Researcher: The target is an EthD family reductase from a Chloroflexota bacterium.

Target sequence: MGGPVVKLVLLFKHPRDENAFEEGYVRTLPLLEKMPGILRRQANTVLGGPFGASPYYRILEFYFDSYEKMDAAMTSPQGAAAGRALMEYAGNIVELVFADVFEDNTPLN

Starting nanobody, numbered sequentially along the chain: QVQLVESGGGSVQAGGSLRLSCAASGRTDNIFWTAWFRQAPGKERENVAVIKRFDGKTYYAESVKGRFTISRDNAKNTVYLQMNSLKPEDTAVYYCAANVLFIDNPSDESEYDYWGQGTQVTVSS

Computed backbone of the complex, before any changes:
């Protein structure tokens, strides 16, 4: 497996004020992207759930080649700056998830 | 929202021991950093110990190394500070603090957004 091995997931629940969230998000995303060791990033707008709604509003994913690299990113000055910015508007709705990434490139057809 | 409640403070003779508890409630699932700070009368608040939830790494102020131990009970959402070989200079109000996001200086009180009310520790000669 030659791709990323772990990922940091930021799960955002629905904000009370979507405009204020989007203003903070636009300011914060560049700070998150400056964290060292990011191999790939994905920003996902939640389409909803099977009954129309989902508890989640936005999902961010950042990929790293080890737990140690992910931890170094979160404890870097760049990570701390992003964290301070997030607390201003999203501290009560953001959740962090750490996951192993297991990719299987075997054709499915 | 996170709420922190300290307990276990009290009076003890020099050389004695106390165990402080910091019970967390509310949205505790993402607490990454828990720290103990203390403030003696007329002094600025200072970091005593820190524990990182992700890997359990700890940090101690030089003045307490070897005497104090910070630990976490995941089942109870509680962080402890075991204080041994207590000295009169350990007399202070002890505060528990927590952060749910990224920080780069875990000994800096400005990095913590959630704080308990404090518990008094008094060490007599």
């Amino acid at each position: 497996m030659g791709g990323p091995v772990v990922k940091l997931v930021l799960l955002f629940k629905h904000p009370r004020d979507e405009n204020a969230f989007e203003e903070g998000y636009v300011r914060t995303l560049p700070l998150l992207e400056k964290m060292p060791g990011i191999l790939r990033r994905q920003a996902n707008t939640v389409l909803g759930g099977p009954f129309g709604a989902s508890p989640y509003y936005r999902i961010l994913e950042f990929y790293f080649d080890s737990y140690e690299k992910m931890d170094a990113a979160m404890t870097s000055p760049q990570g701390a700056a992003a964290g301070r910015a997030l607390m201003e508007y999203a501290g009560n709705i953001v959740e962090l998830v750490f996951a192993d990434v297991f990719e299987d490139n075997t054709p499915l057809n | 929202q996170v709420q922190l409640v300290e307990s276990g403070g009290g009076s003890v003779q020099a050389g004695g021991s106390l165990r402080l508890s910091c019970a967390a409630s509310g949205r505790t699932d993402n607490i990454f950093w828990t720290a103990w700070f203390r403030q003696a009368p007329g002094k600025e608040r200072e970091n005593v110990a820190v524990i990182k939830r992700f890997d359990g790494k700890t940090y101690y102020a030089e003045s307490v190394k070897g005497r104090f131990t910070i630990s976490r009970d995941n089942a109870k959402n509680t962080v402890y500070l075991q204080m041994n070989s207590l000295k009169p200079e350990d007399t202070a109000v002890y505060y528990c603090a927590a952060n749910v996001l990224f920080i780069d200086n875990p000994s800096d009180e400005s990095e913590y957004d959630y704080w308990g009310q404090g518990t008094q520790v008094t060490v007599s000669s």

Modeller: Every structure and binding outcome here is a prediction, with no measurement behind it.

Researcher: What happens with F54V in the nanobody's CDR2 and I103G in its CDR3?

Modeller: The mutant is predicted to bind better and becomes the incumbent. Val54 keeps the phenylalanine's contacts with target Tyr67 and Phe98 but loses Met70. Ile103 only grazed the target, whereas Gly103 forms a backbone-to-backbone hydrogen bond with target Met74. Losing the side chain may let the loop settle closer, though neither mutation can be credited separately.

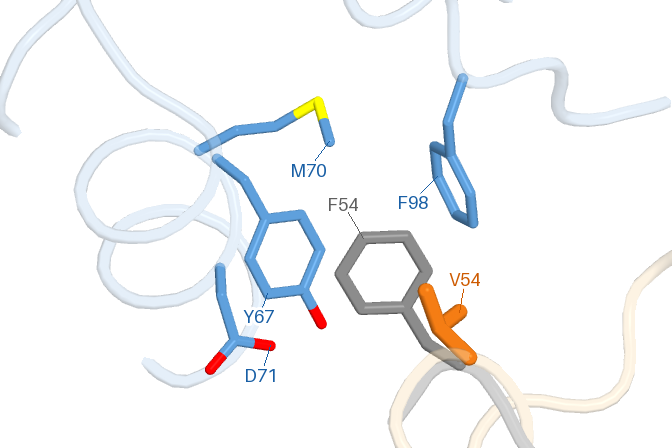
F54V near target Tyr67, Met70 and Phe98, with the old side chain gray, the new one orange and target residues blue. The close-ups each come from a single predicted structure, whose polar contacts are dashed; some don't hold up in repeat predictions, and the text doesn't count them.

Researcher: With both carried forward, what about D104P in CDR3?

Modeller: Predicted affinity falls sharply. Asp104 rests against target Pro77 and Ala80, but the proline mutant has no reliable docked arrangement. Proline restricts the backbone and removes its amide hydrogen, which this loop may not tolerate.

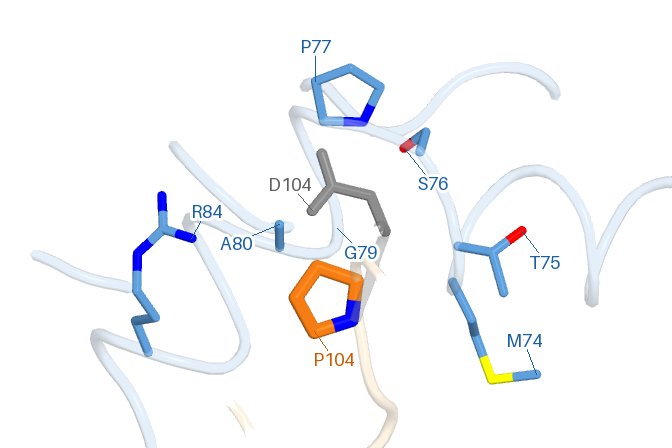
D104P beside target Ser76, Pro77 and Ala80.

Researcher: And F32L, in CDR1?

Modeller: That is expected to enhance affinity, so it joins the incumbent. Phe32 lay against target Met74 and Thr75, while Leu32 just brushes Thr75. The binder's Phe102 gains contact with target Leu86, although CDR2 loses some contacts. A smaller residue may leave CDR3 more room to seat itself.

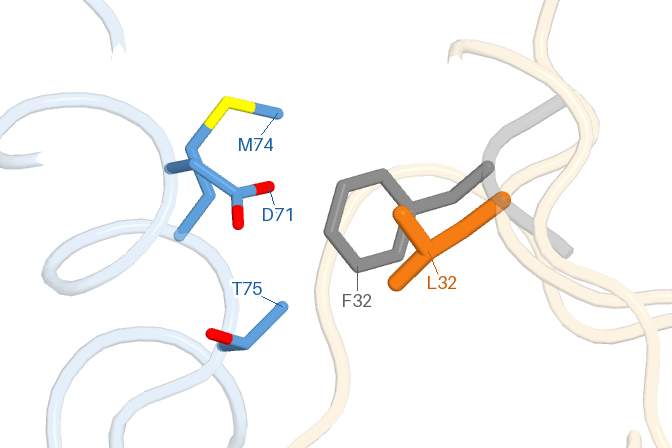
F32L with target Asp71, Met74 and Thr75.

Researcher: Suppose V54F is combined with D104P.

Modeller: The pair is far inferior by the score. Phe54 sits more snugly than valine against target Tyr67 and Phe98, but Pro104 keeps only target Ala80, giving up Ser76 and Pro77. Given its earlier result alone, proline is the likelier cause.

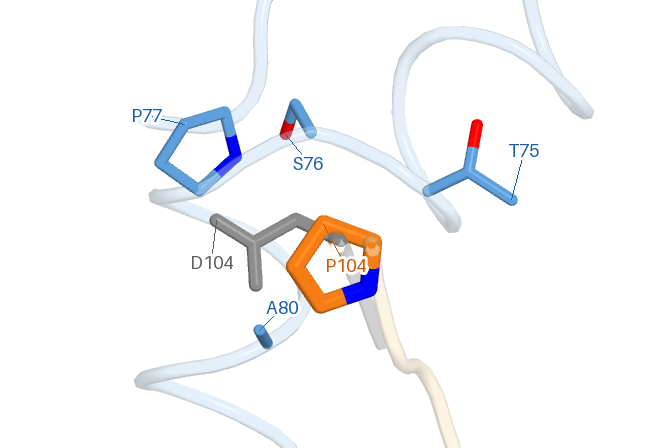
D104P with target Thr75, Ser76, Pro77 and Ala80.

Researcher: How does Y114D, at the end of CDR3, compare?

Modeller: It is predicted to bind worse. Tyr114 lightly touches target Met87, and aspartate makes no lasting contact. So faint a contact explains little, but the ring may also support the binder's own loop.

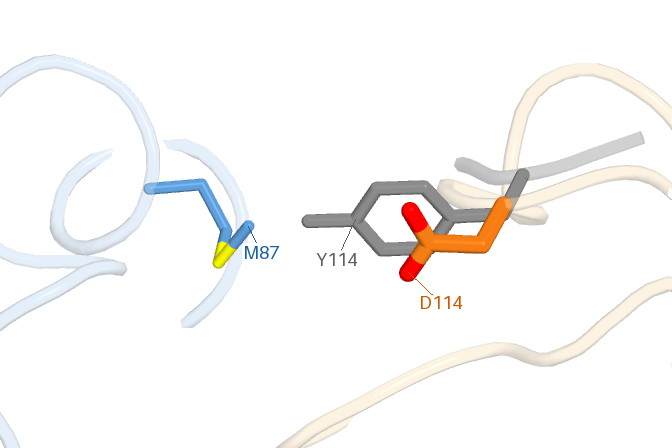
Y114D near target Met87.

Researcher: What about L101N with G103A, both in CDR3?

Modeller: Together they are expected to reduce affinity greatly. Leu101 covers target Met87, Val94 and Leu96, and Gly103 bonds to the target backbone, but the mutant cannot be placed with confidence. A polar amide is a poor match for that greasy patch, and alanine adds a methyl at a close approach. Either could be responsible.

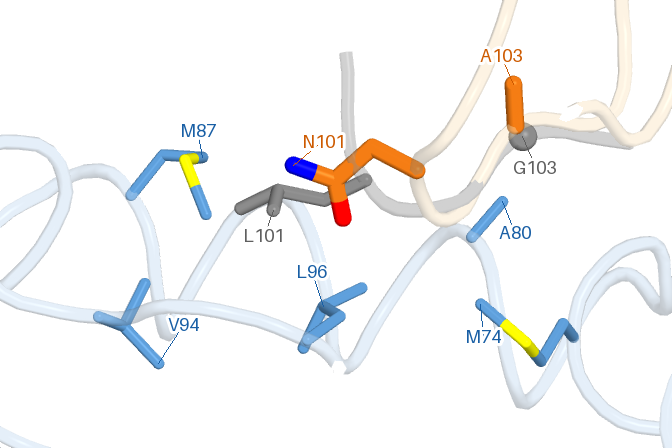
L101N and G103A with target Met74, Met87, Val94 and Leu96.

Researcher: And V100L in the same loop?

Modeller: Predicted affinity falls. Both valine and leucine lie against target Met87, but the binder's Phe102 loses target Leu86. The longer side chain may nudge the loop without adding useful contact.

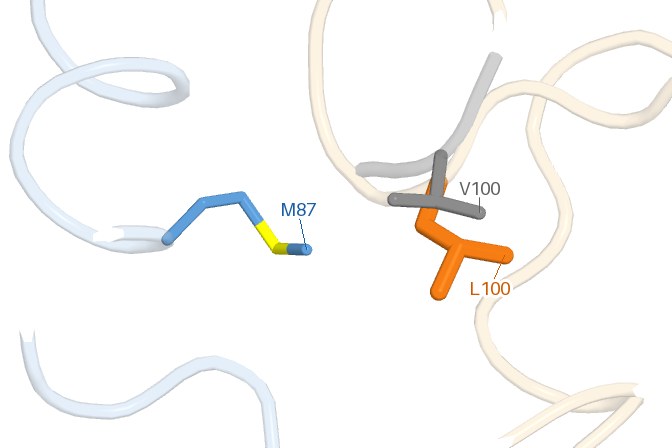
V100L beside target Met87.

Researcher: What do F102Y and D104E do together in CDR3?

Modeller: This mutant is predicted to bind much worse. Phe102 reaches into a largely hydrophobic pocket formed by target Leu8, Leu32, Met35, Met74, Gly79, Gly83 and Leu86. Tyr102 instead lies along target Ala80, Gly83 and Arg84, Glu104 retains only Ala80, and Gly103 loses its hydrogen bond. The cost of burying a hydroxyl may keep the ring out, though the glutamate could contribute.

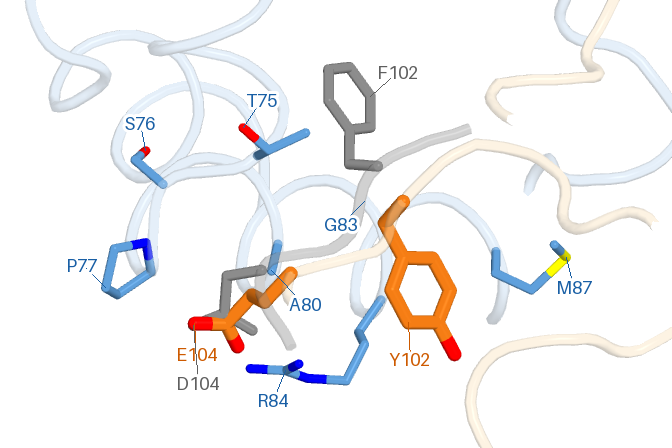
F102Y and D104E with target Pro77, Ala80, Gly83 and Arg84.

Researcher: How does G103F fare?

Modeller: By the score it is far inferior. Glycine bonds to the backbone of target Met74, whereas phenylalanine yields no dependable complex. There is probably too little room for a ring where the two backbones meet.

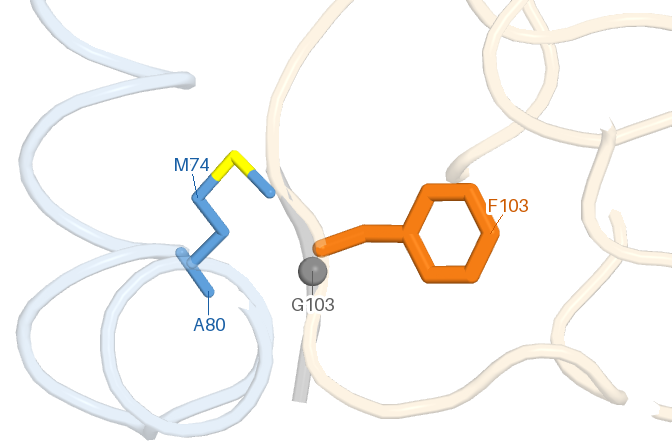
G103F with target Met74 and Ala80.

Researcher: Take F102V with E111W, also in CDR3.

Modeller: Predicted affinity drops steeply. Phe102 occupies the pocket and Glu111 skims target Ala80 and Arg84, but the mutant has no trustworthy placement. Valine may be too short for the pocket, and tryptophan replaces a charge that complements the arginine with bulk. Their effects cannot be separated.

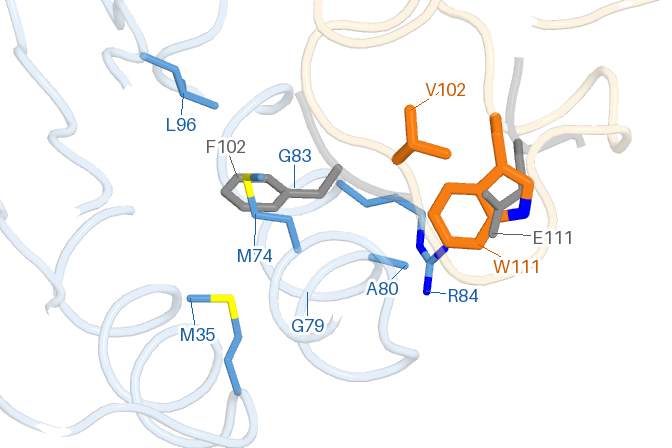
F102V and E111W with target Met35, Met74, Ala80 and Arg84.

Researcher: What about G103L?

Modeller: It is expected to reduce affinity substantially. Leu103 keeps the backbone hydrogen bond to target Met74, but the binder's Phe102 loses target Gly83 and Leu86, and its Asp104 loses target Ala80. The bond alone is evidently insufficient, and the side chain seems to displace its neighbours.

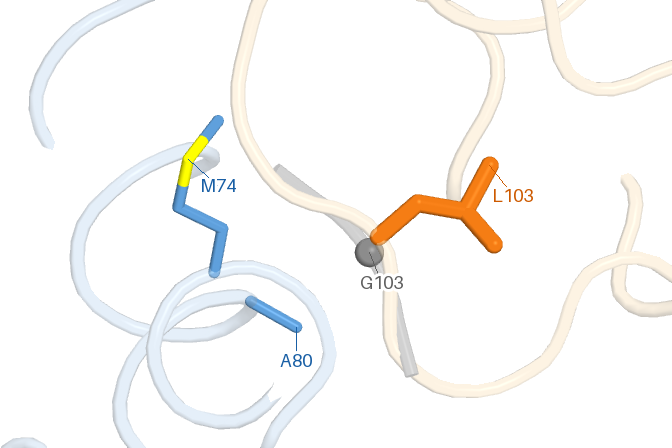
G103L beside target Met74 and Ala80.

Researcher: And L101H together with G103D?

Modeller: The mutant is predicted to bind far worse. The incumbent's leucine packing and glycine hydrogen bond give way to an uncertain pose. Histidine brings polarity to a nonpolar patch and aspartate brings charge to a tight spot, so both are plausible causes.

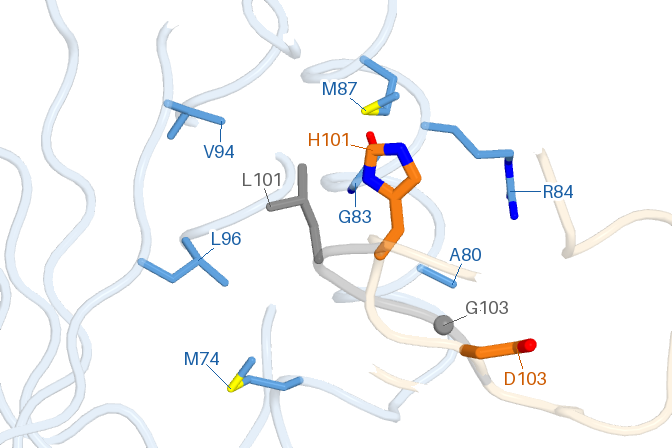
L101H and G103D laid onto the earlier design's pose, with target Met74, Met87, Val94 and Leu96.

Researcher: In CDR1, what comes of R27F and L32F?

Modeller: They are inferior by the score. Arg27 hydrogen-bonds to the backbone of target Asn92 and Val94, which phenylalanine's side chain cannot do, and Phe27 only grazes that stretch. Phe32 regains target Met74 and Thr75 while the binder's Phe102 loses target Leu86. That reverses the earlier gain from F32L, so position 27 need not be the whole explanation.

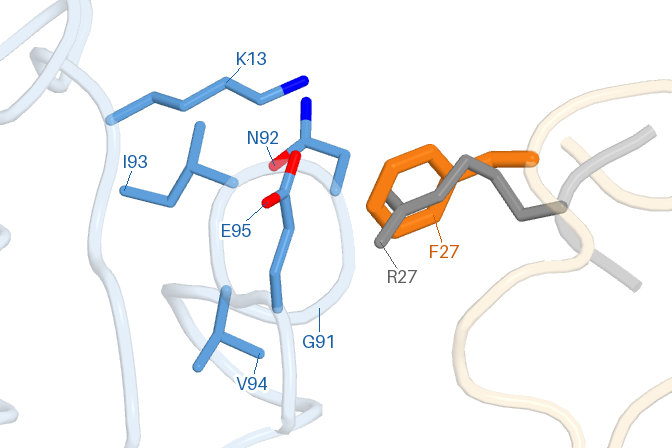
R27F with target Lys13, Gly91, Asn92 and Val94.

Researcher: How about D29N in CDR1 with N99L in CDR3?

Modeller: Predicted affinity rises, and both enter the incumbent. Asp29 was close to the like-charged target Glu95, and neutral asparagine presumably relieves that repulsion, without a steady contact of its own. The binder's Asn30 gains a hydrogen bond to the backbone of target Leu96, while its Arg27 loses one to target Val94. Neither residue at 99 holds a target contact, so that mutation's share is unknown.

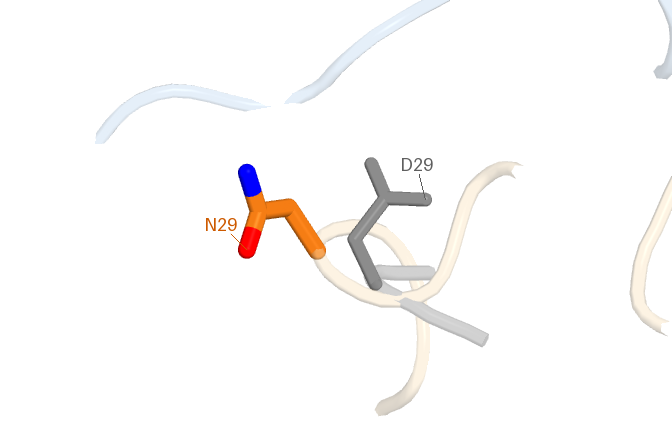
D29N, with no target residue close enough to be drawn.

Researcher: What about K52Y in CDR2 plus Y114D?

Modeller: A large fall in affinity is predicted. Lys52 forms a salt bridge with target Asp71. Tyrosine substitutes a hydrogen bond and touches target Thr75, while Asp114 again loses target Met87. Y114D alone cost less on an earlier incumbent, suggesting that losing the charge pair adds to the penalty.

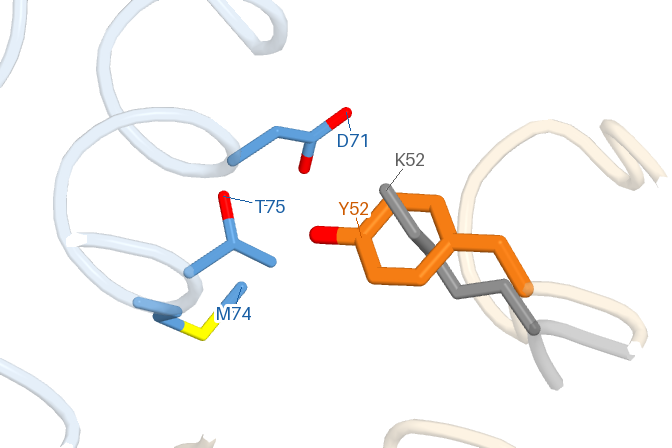
K52Y with target Asp71, Met74 and Thr75.

Researcher: And L101N with Y114M?

Modeller: That mutant is much inferior by the score. Leu101 nestles among target Leu86, Met87, Val94 and Leu96, whereas Asn101 scarcely reaches target Met74 and Leu96. Met114 makes no stable contact, the binder shifts, and CDR1 loses backbone hydrogen bonds. This fits a need for hydrophobic packing at 101, although that position never changes alone.

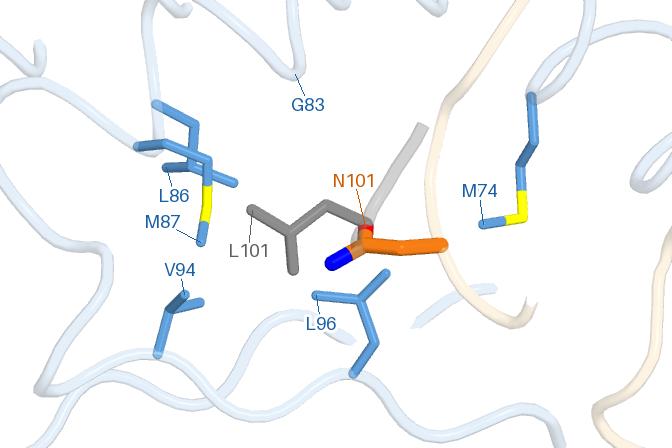
L101N with target Leu86, Met87, Val94 and Leu96.

Researcher: What does D104S do?

Modeller: Predicted affinity is essentially unchanged, and the incumbent stays. Serine keeps target Ser76 and Pro77 but not Ala80, and the binder's Glu111 loses its salt bridge to target Arg84. Position 104 apparently does not need a negative charge.

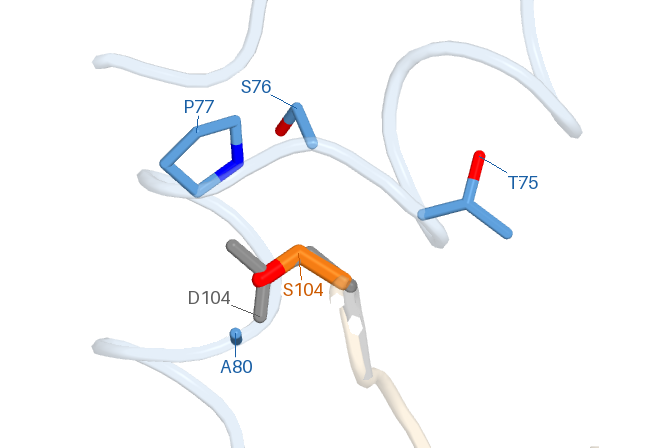
D104S with target Ser76, Pro77 and Ala80.

Researcher: What happens with R27N and G103M?

Modeller: They are expected to reduce affinity markedly. Arg27, though near the like-charged target Lys13, bonds to the backbone of target Asn92 and pairs with target Glu95. Asn27 keeps none of this. Met103 loses the backbone bond to target Met74, and the binder's Phe102 loses target Leu32 and Gly83. Both mutations remove interactions, so the blame may be shared.

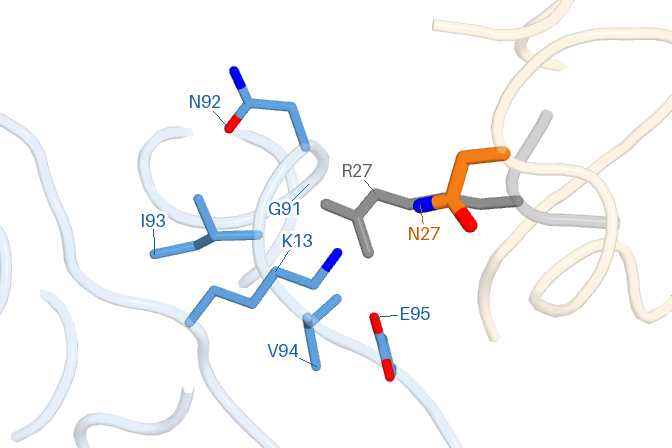
R27N with target Lys13, Asn92 and Glu95.

Researcher: And V54F combined with F102L?

Modeller: The pair is predicted to bind better and is kept. Phe54 contacts target Tyr67 and Phe98, as valine did. Leu102 retains target Met74, Gly79 and Gly83 but gives up Leu8, Leu32, Met35 and Leu86. These contacts do not explain the gain. Leucine may fit the pocket's mouth more comfortably, or the ring at 54 may suit its aromatic neighbours.

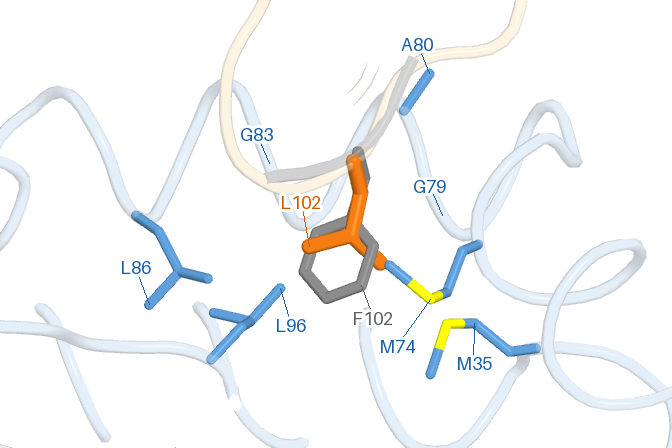
F102L with target Met35, Met74, Gly79, Gly83 and Leu86.

Researcher: Which design comes out best overall?

Modeller: That last mutant, which is far superior to the start by the score and has a confidently predicted interface. It carries D29N, F32L, N99L, F102L and I103G, with position 54 back at phenylalanine.

Final sequence: QVQLVESGGGSVQAGGSLRLSCAASGRTNNILWTAWFRQAPGKERENVAVIKRFDGKTYYAESVKGRFTISRDNAKNTVYLQMNSLKPEDTAVYYCAALVLLGDNPSDESEYDYWGQGTQVTVSS

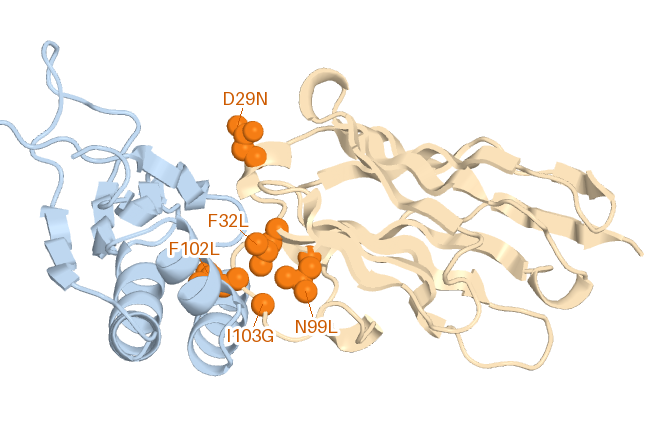
The whole final complex, with the target pale blue, the binder pale orange and side chains that differ from the start as orange spheres.

Researcher: So what does this target want from a binder?

Modeller: The predictions favor a hydrophobic CDR3 tip fitted closely to the target's helices. That means valine at 100 against target Met87, leucine at 101 across target Leu86, Met87, Val94 and Leu96, and leucine or phenylalanine at 102 beside target Met74, Gly79 and Gly83. Glycine is preferred at 103, where the backbone bonds to target Met74, and either aspartate or serine serves at 104.

Around that core, they favor Lys52 paired with target Asp71, Glu111 near target Arg84, and a hydrophobic residue at 54 against target Tyr67 and Phe98. In CDR1 they favor keeping Arg27, leucine over phenylalanine at 32, and probably a neutral residue at 29, near target Glu95.

The clearest things to avoid are bulk at 103 and proline at 104, followed by leucine at 100 and aspartate in place of Tyr114. Polar residues at 101, and tyrosine or valine at 102, also look unfavorable, though that evidence comes only from paired mutations.